Biochemist: The target is thioredoxin from the Bacteroidota/Chlorobiota group.

Target sequence: MSTDIKTKSFSEVIKGETPVLVDFYADWCAPCRMMPPILKELKQRMGDDLNIIKIDTEKNPDVAIRYQVRGIPNLILFKNGQVLWQQAGVVPAAQLESVIRQKLSEHE

Starting nanobody, numbered sequentially along its chain: QLQLVESGGGLVQAGGSMRLSCAASGSVANHVMGWHRQAPGKQRELVAAILDKYIDYDDSVKGRFTISRDNTKNTVYLQMNSLKVEDTAVYYCARAATAAGRRDYWGQGTQVTVSS

Here is the predicted structure of the unmutated complex.
């Protein structure tokens, strides 16, 4: 569920051992409408290997600024508080899984 | 340089059907393709979008409209069934950027008029 969160709460969420993919979006963003079914499929493919959260950039502008979110949707992979990968734009689930698994293996 | 040409619009009675086509001068595969519409005095709104197997519809057209594409003909379609007077608008084909704030490509539009 999209929520308004504070910067400290976001910092705590991304520090977990389980990797976190963050979808930065806004309600006015037409390509962002493609992301919900993509993320649902991605979660089905990856199960407990990945946590997925959505951040509304209109409600969380300071988080968006901190992570240099310049285009939306913006996808950022975190593990242990570190950015492992970031890309603007819509990405289908199979391609997203492949990139995420590659980045996770590079940081083992 | 990418050109999009809509066709298939016209006058139709409420309850009727119509199929719009959008011929592209380049590939429609692996791009977010969509149909938008603009009624008089209103802002342009997304009607339907397609990327790979993923499809999104505006709630006002779900169950009545179907977007599809033929990648070998570089063509996108909008099948419109159970048409209502409120569907009256200029319909635009678009190839949308994958992220907001990037350049979209638009056709010139085709008028759809639904009479009661």
């Amino acid at each position: 569920m999209s929520t308004d969160i504070k910067t400290k709460s976001f910092s705590e969420v991304i520090k977990g051992e389980t990797p976190v993919l963050v979808d930065f979006y806004a309600d006015w963003c037409a390509p962002c409408r493609m992301m919900p079914p993509i993320l649902k499929e991605l979660k089905q493919r990856m199960g407990d290997d990945l946590n997925i959260i959505k951040i509304d950039t209109e409600k969380n502008p300071d988080v968006a600024i901190r992570y240099q979110v310049r285009g939306i949707p913006n996808l950022i992979l975190f593990k242990n508080g570190q950015v492992l990968w970031q890309q603007a734009g819509v990405v289908p689930a199979a391609q997203l899984e492949s990139v995420i698994r590659q980045k996770l293996s590079e940081h083992e | 340089q990418l050109q999009l040409v809509e066709s298939g619009g016209g006058l139709v009675q409420a309850g009727g059907s119509m199929r719009l086509s959008c011929a592209a001068s380049g590939s429609v595969a692996n791009h977010v393709m969509g149909w938008h519409r603009q009624a008089p005095g209103k802002q342009r709104e997304l009607v339907a979008a397609i990327l790979d197997k993923y499809i999104d519809y505006d709630d006002s057209v779900k169950g009545r409209f179907t977007i599809s594409r033929d990648n070998t003909k570089n063509t996108v379609y909008l099948q419109m069934n159970s048409l209502k007077v409120e569907d009256t608008a200029v319909y635009y084909c678009a190839r949308a950027a994958t992220a907001a704030g990037r350049r979209d490509y638009w056709g010139q539009g085709t008028q759809v008029t639904v009479s009661s």

All structures and outcomes here are computed predictions, not measurements, and real binding may differ.

What does I to V at position 50, in the binder's CDR2, do?

Structural biologist: The modelled interaction stays about the same. Both side chains only graze the target's M34, so losing a methyl group probably removes little from the interface. The working design keeps I50.

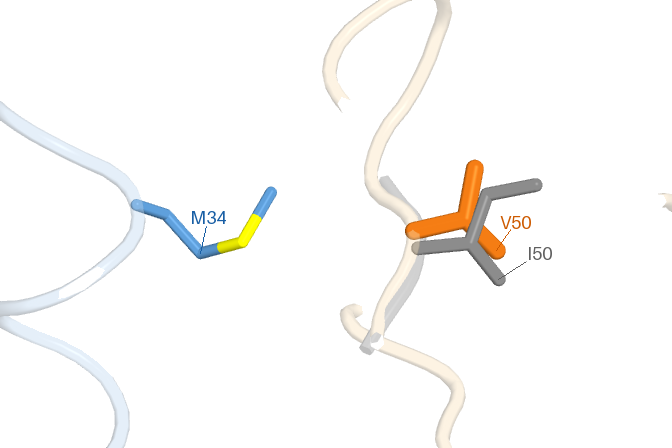
I to V at position 50 near target M34, with the old side chain gray, the new one orange and target residues blue. Only one of the repeated predictions is pictured each time, with dashes for its possible hydrogen bonds; the description keeps to bonds found in a majority of the models.

Biochemist: And D to Y at position 56, also in CDR2?

Structural biologist: The calculation favors this candidate, and it becomes the working design. D56 makes a salt bridge with the target's R33, whereas tyrosine lies against that arginine without the charge pairing. Elsewhere, binder V32 gains contact with target M34, and framework L46 with target A30. The binder also loses Y57's backbone hydrogen bond to R33, T98's contact with G89 and A100's with W28. An aromatic ring may suit arginine's flat charged group, but with so much shifting, the cause is uncertain.

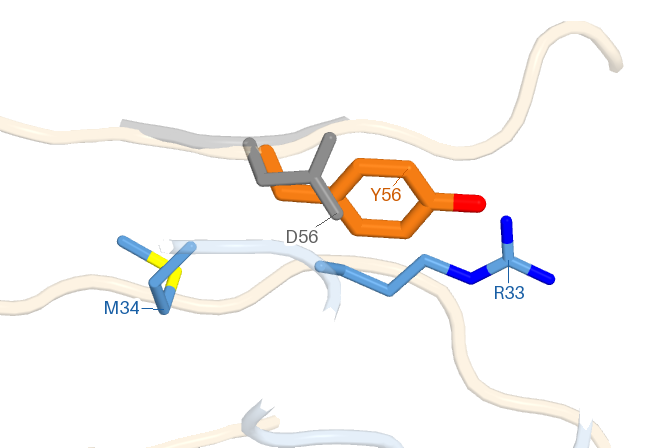
D to Y at position 56, with target R33 and M34.

Biochemist: What about D to L at position 52, in the same loop?

Structural biologist: The modelled interaction gets stronger, so L52 is carried forward. Aspartate has no consistent partner here, while leucine rests against the target's P92. Proline's ring is nonpolar, which likely makes a hydrocarbon a better neighbour than a carboxylate that prefers water.

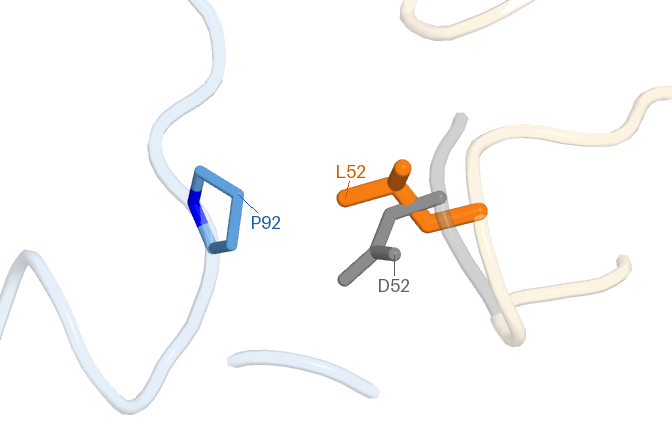
D to L at position 52, with target P92.

Biochemist: How does A to L at position 97, in CDR3, fare?

Structural biologist: It is disfavored by the calculation, and A97 stays. Alanine lightly touches target P31, while leucine only skims G89 and V90. Binder V32 gains contact with V90 and binder A99 a backbone hydrogen bond with target I72, but binder L51 loses M34. The extra bulk may shift the fit without finding a snug place itself.

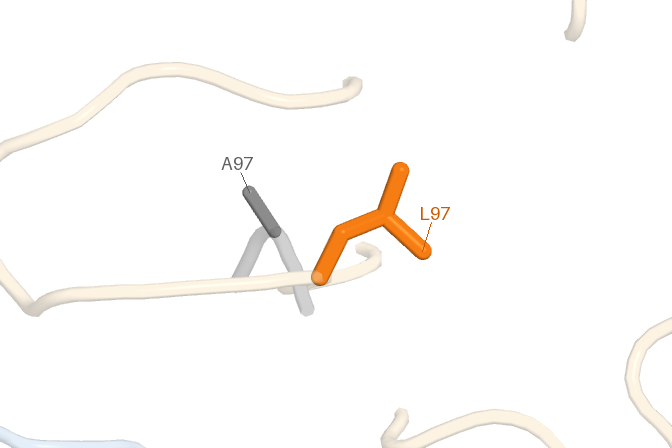
A to L at position 97, with no target residue near enough to show.

Biochemist: What happens with Y to N at position 54, in CDR2?

Structural biologist: The modelled interaction gets much weaker. Tyrosine sits against the target's P37, I38 and P92, and hydrogen bonds to E41 and the backbone of A93. With asparagine, the prediction cannot place the binder reliably, so there are no new contacts to interpret. Presumably this short side chain cannot supply the same nonpolar surface and polar reach. Y54 is retained.

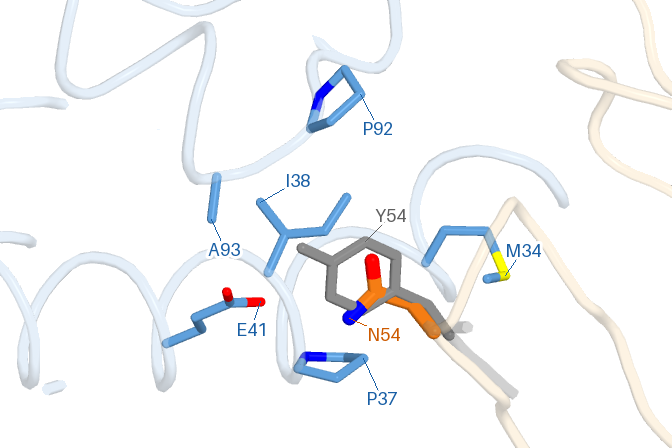
Y to N at position 54, with target P37, I38, E41, P92 and A93.

Biochemist: And L to Y at position 51, nearby?

Structural biologist: This mutation is favored by the calculation and joins the working design. Leucine contacts the target's M34 and V90. Tyrosine keeps those and also reaches I38 and P92, so its larger ring plausibly covers more of the nonpolar surface between the target's helix and the adjacent loop.

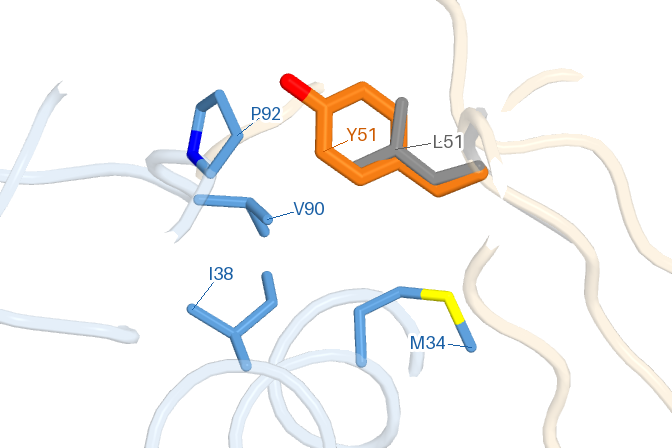
L to Y at position 51, with target M34, I38, V90 and P92.

Biochemist: What does A to S at position 99, in CDR3, do?

Structural biologist: The calculation has no real preference, so A99 remains. Either residue sits against the target's A88, and the added hydroxyl finds no evident hydrogen bond partner on the target.

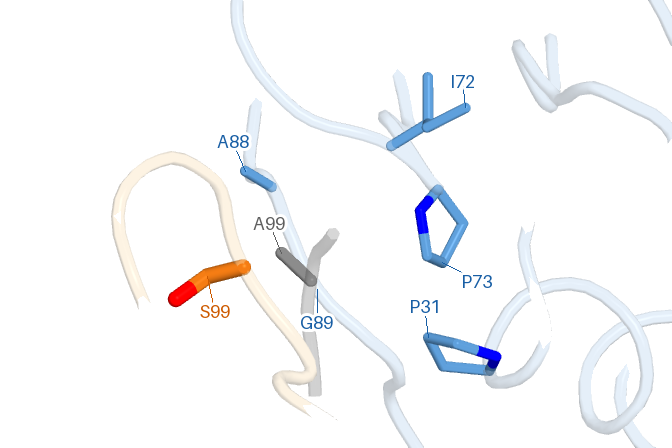
A to S at position 99, with target P31, I72, P73, A88 and G89.

Biochemist: And A to Q at position 99?

Structural biologist: Again the modelled interaction hardly changes. Glutamine exchanges alanine's close contact with A88 for glancing ones with target P31, G71, I72, P73, A88 and G89. Brushing a wider area seems no more useful than one small, settled contact. Alanine stays.

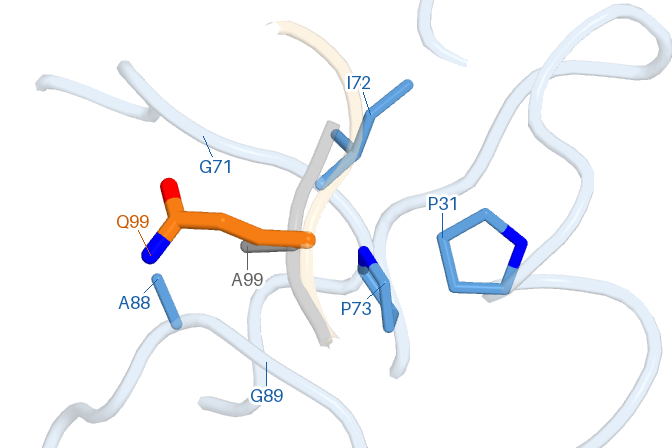
A to Q at position 99, with target P31, G71, I72, P73, A88 and G89.

Biochemist: What about V to I at position 32 in CDR1, together with A to I at position 96 in CDR3?

Structural biologist: With this pair the modelled interaction gets stronger, and both enter the working design. V32 contacts target M34, while I32 also reaches P31 and V90. A96 just brushes P31, while I96 settles against target A30 and P31. Meanwhile, binder T98 regains G89, Y51 loses I38, and binder K53 comes near the similarly charged target R45. Fuller nonpolar packing around P31 is a reasonable explanation, though neither mutation can be credited alone.

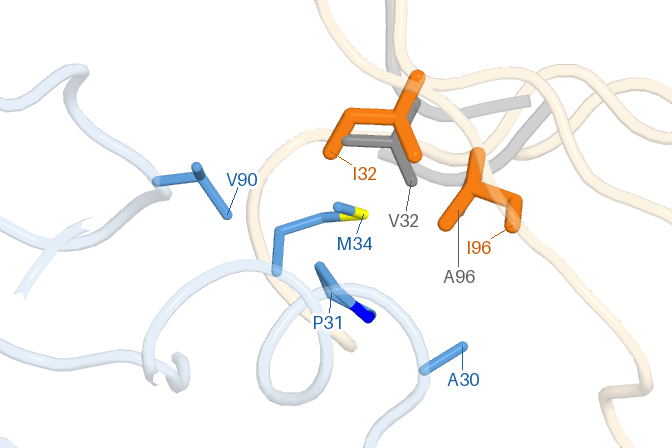
V to I at position 32 and A to I at position 96, with target A30, P31, M34 and V90.

Biochemist: How does I to T at position 55, in CDR2, compare?

Structural biologist: It comes out about level in the calculation, and I55 is kept. Both residues make only slight contact with the target's M34 and P37, which may be why a more polar side chain matters so little.

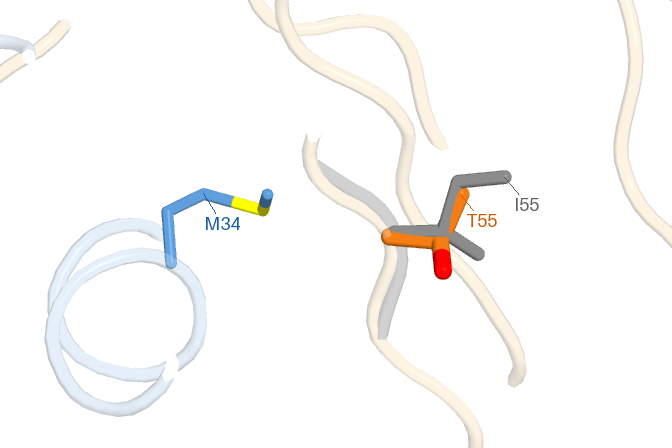
I to T at position 55, with target M34.

Biochemist: And K to D at position 53, in that loop?

Structural biologist: The modelled interaction is essentially unchanged. Lysine forms a salt bridge with target E41 but also sits near the positive R45, while aspartate has no lasting contact. Losing an attraction and a repulsion together may roughly cancel. The working design keeps K53.

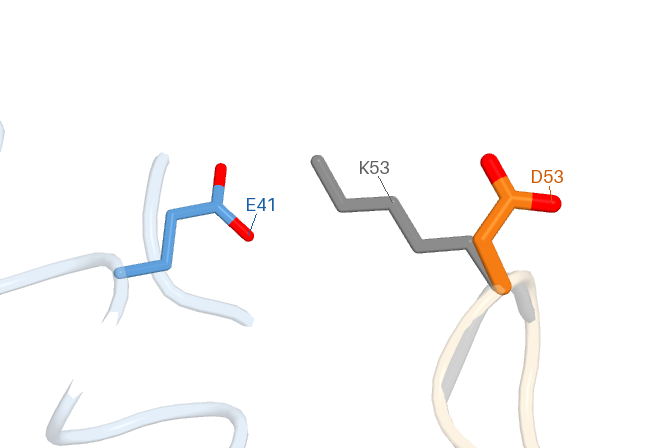
K to D at position 53, with target E41.

Biochemist: What comes of A to L at position 100, in CDR3?

Structural biologist: It is neither favored nor disfavored by the calculation, so A100 stays. Both residues contact target W28 and make a backbone hydrogen bond with I72. Leucine adds packing against target C29, P31 and I72. The binder also gains contacts from T98 to V90 and A99 to A88, plus a hydrogen bond from its R102 to A88's backbone. The contacts do not explain why all this brings no advantage.

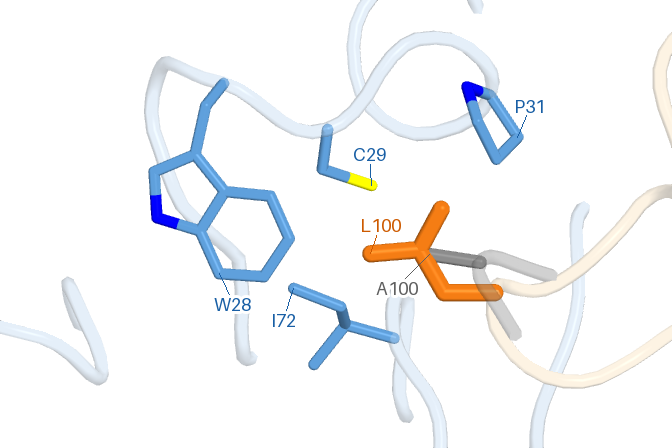
A to L at position 100, with target W28, C29, P31 and I72.

Biochemist: What about Y to F at position 56?

Structural biologist: The modelled interaction holds steady. Phenylalanine lies against target R33 as tyrosine does, although binder I32 loses its contact with P31. That suggests the hydroxyl is dispensable and the ring is enough. Y56 remains.

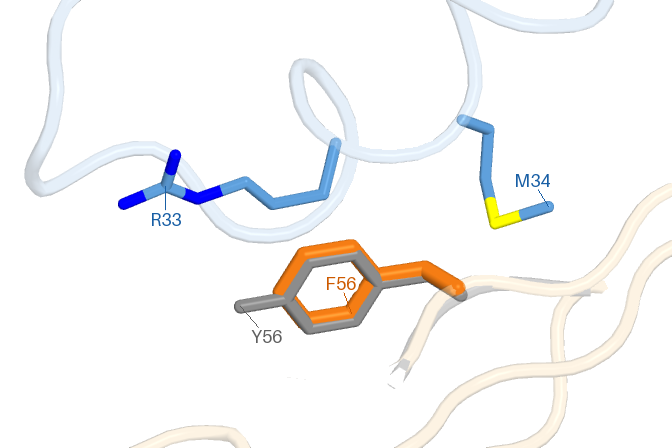
Y to F at position 56, with target R33 and M34.

Biochemist: And K to N at position 53 combined with Y to R at position 54?

Structural biologist: The calculation strongly disfavors this candidate, and neither mutation is kept. N53 gives up lysine's salt bridge and finds no stable partner. R54 contacts target P37 and forms its own salt bridge with E41, but lacks tyrosine's contacts with I38, P92 and A93. Binder I96 also loses A30. Given the single mutations at these positions, losing the tyrosine is the likelier cause, though this pair does not isolate it.

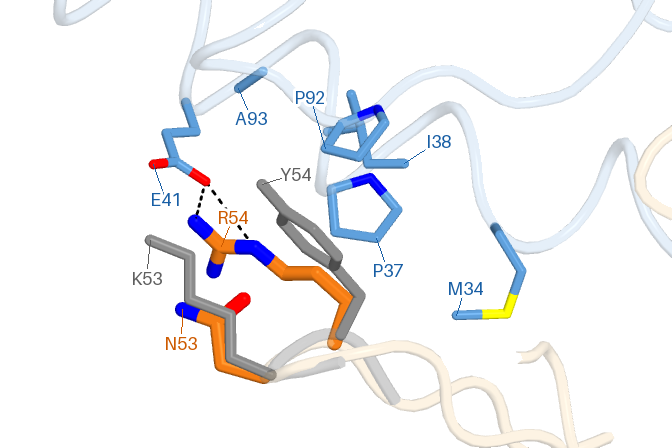
K to N at position 53 and Y to R at position 54, with target P37, I38, E41, P92 and A93.

Biochemist: What does Y to L at position 51 do in the current working design?

Structural biologist: It leaves the modelled interaction about where it is, and Y51 stays. Tyrosine rests against target M34, V90 and P92, whereas leucine only grazes M34 and V90. Tyrosine is favored over leucine before I32 and I96 are present, so its value appears to depend on its neighbours. Perhaps I32, which also covers M34 and V90, makes it partly redundant, or its earlier advantage relies on the I38 contact it no longer has.

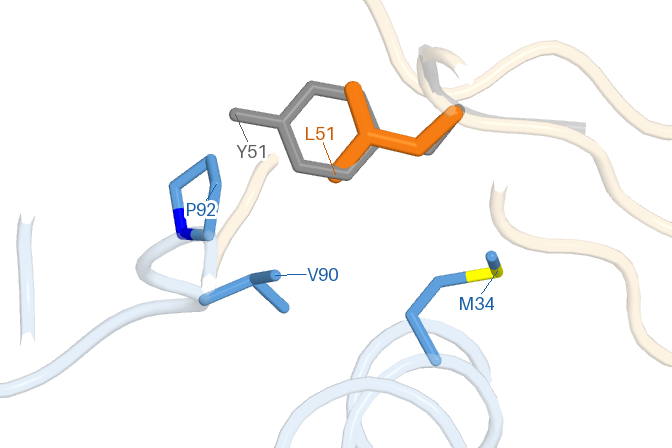
Y to L at position 51, with target M34, V90 and P92.

Biochemist: How about T to F at position 98, in CDR3?

Structural biologist: The calculation rates the two about equally. Phenylalanine loses threonine's contact with target G89 but keeps the backbone hydrogen bond with V90. That bond uses no side chain atoms, which may explain the tolerance. T98 is retained.

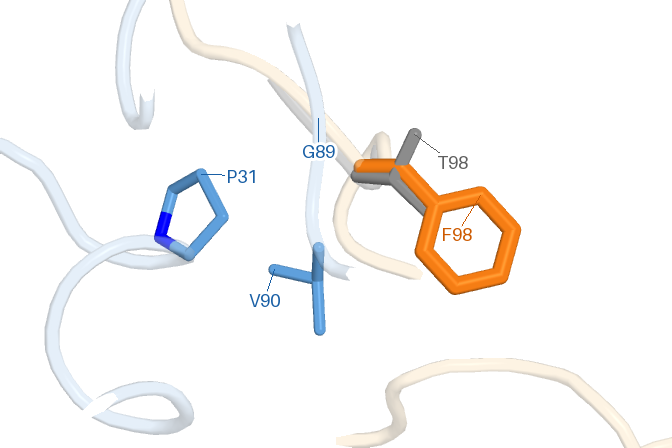
T to F at position 98, with target P31, G89 and V90.

Biochemist: And Y to F at position 56 with T to Y at position 98?

Structural biologist: There is little change in the modelled interaction, and neither is adopted. F56 still lies against target R33, and Y98 preserves the backbone bond to V90 while losing G89. Binder I32 again loses P31. This matches the tolerance each position shows separately.

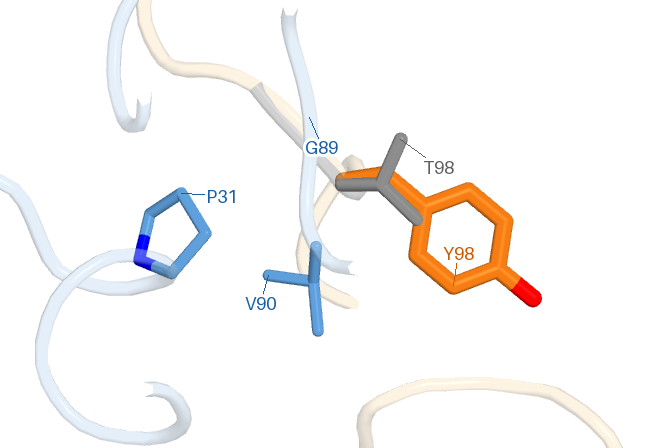
T to Y at position 98, with target P31, G89 and V90.

Biochemist: Which candidate is best overall?

Structural biologist: It is the working design carrying V to I at position 32, L to Y at position 51, D to L at position 52, D to Y at position 56 and A to I at position 96. The calculation strongly favors it over the start, and its interface is predicted with confidence.

Its sequence is: QLQLVESGGGLVQAGGSMRLSCAASGSVANHIMGWHRQAPGKQRELVAAIYLKYIYYDDSVKGRFTISRDNTKNTVYLQMNSLKVEDTAVYYCARIATAAGRRDYWGQGTQVTVSS

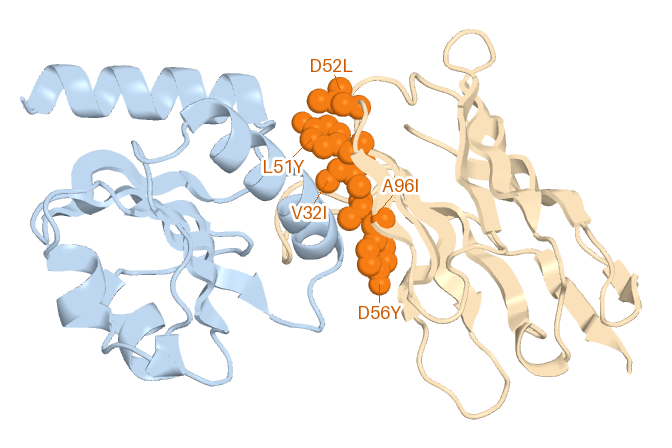
The whole final complex, with the target pale blue, the binder pale orange and side chains that differ from the start as orange spheres.

Biochemist: So what does this target want from a binder?

Structural biologist: The predictions favor nonpolar coverage of the target's A30, P31, M34, V90 and P92. On the binder, that means leucine at 52 and the isoleucine pair at 32 and 96, with framework L46 alongside. Tyrosine suits position 51, though leucine does about as well once that pair is present.

The clearest preference is for tyrosine at 54, which combines packing against target P37, I38 and P92 with hydrogen bonds to E41 and A93. At 56, the predictions favor an aromatic ring against target R33, with or without a hydroxyl. Binder positions 98 and 100 make backbone hydrogen bonds to target V90 and I72, and accept the larger side chains tried without benefit. The substitutions tried singly at 50, 53, 55 and 99 matter little.

The predictions argue against replacing Y54 with a short polar residue, enlarging A97 to leucine, or giving up well-fitted aromatic contact for a salt bridge.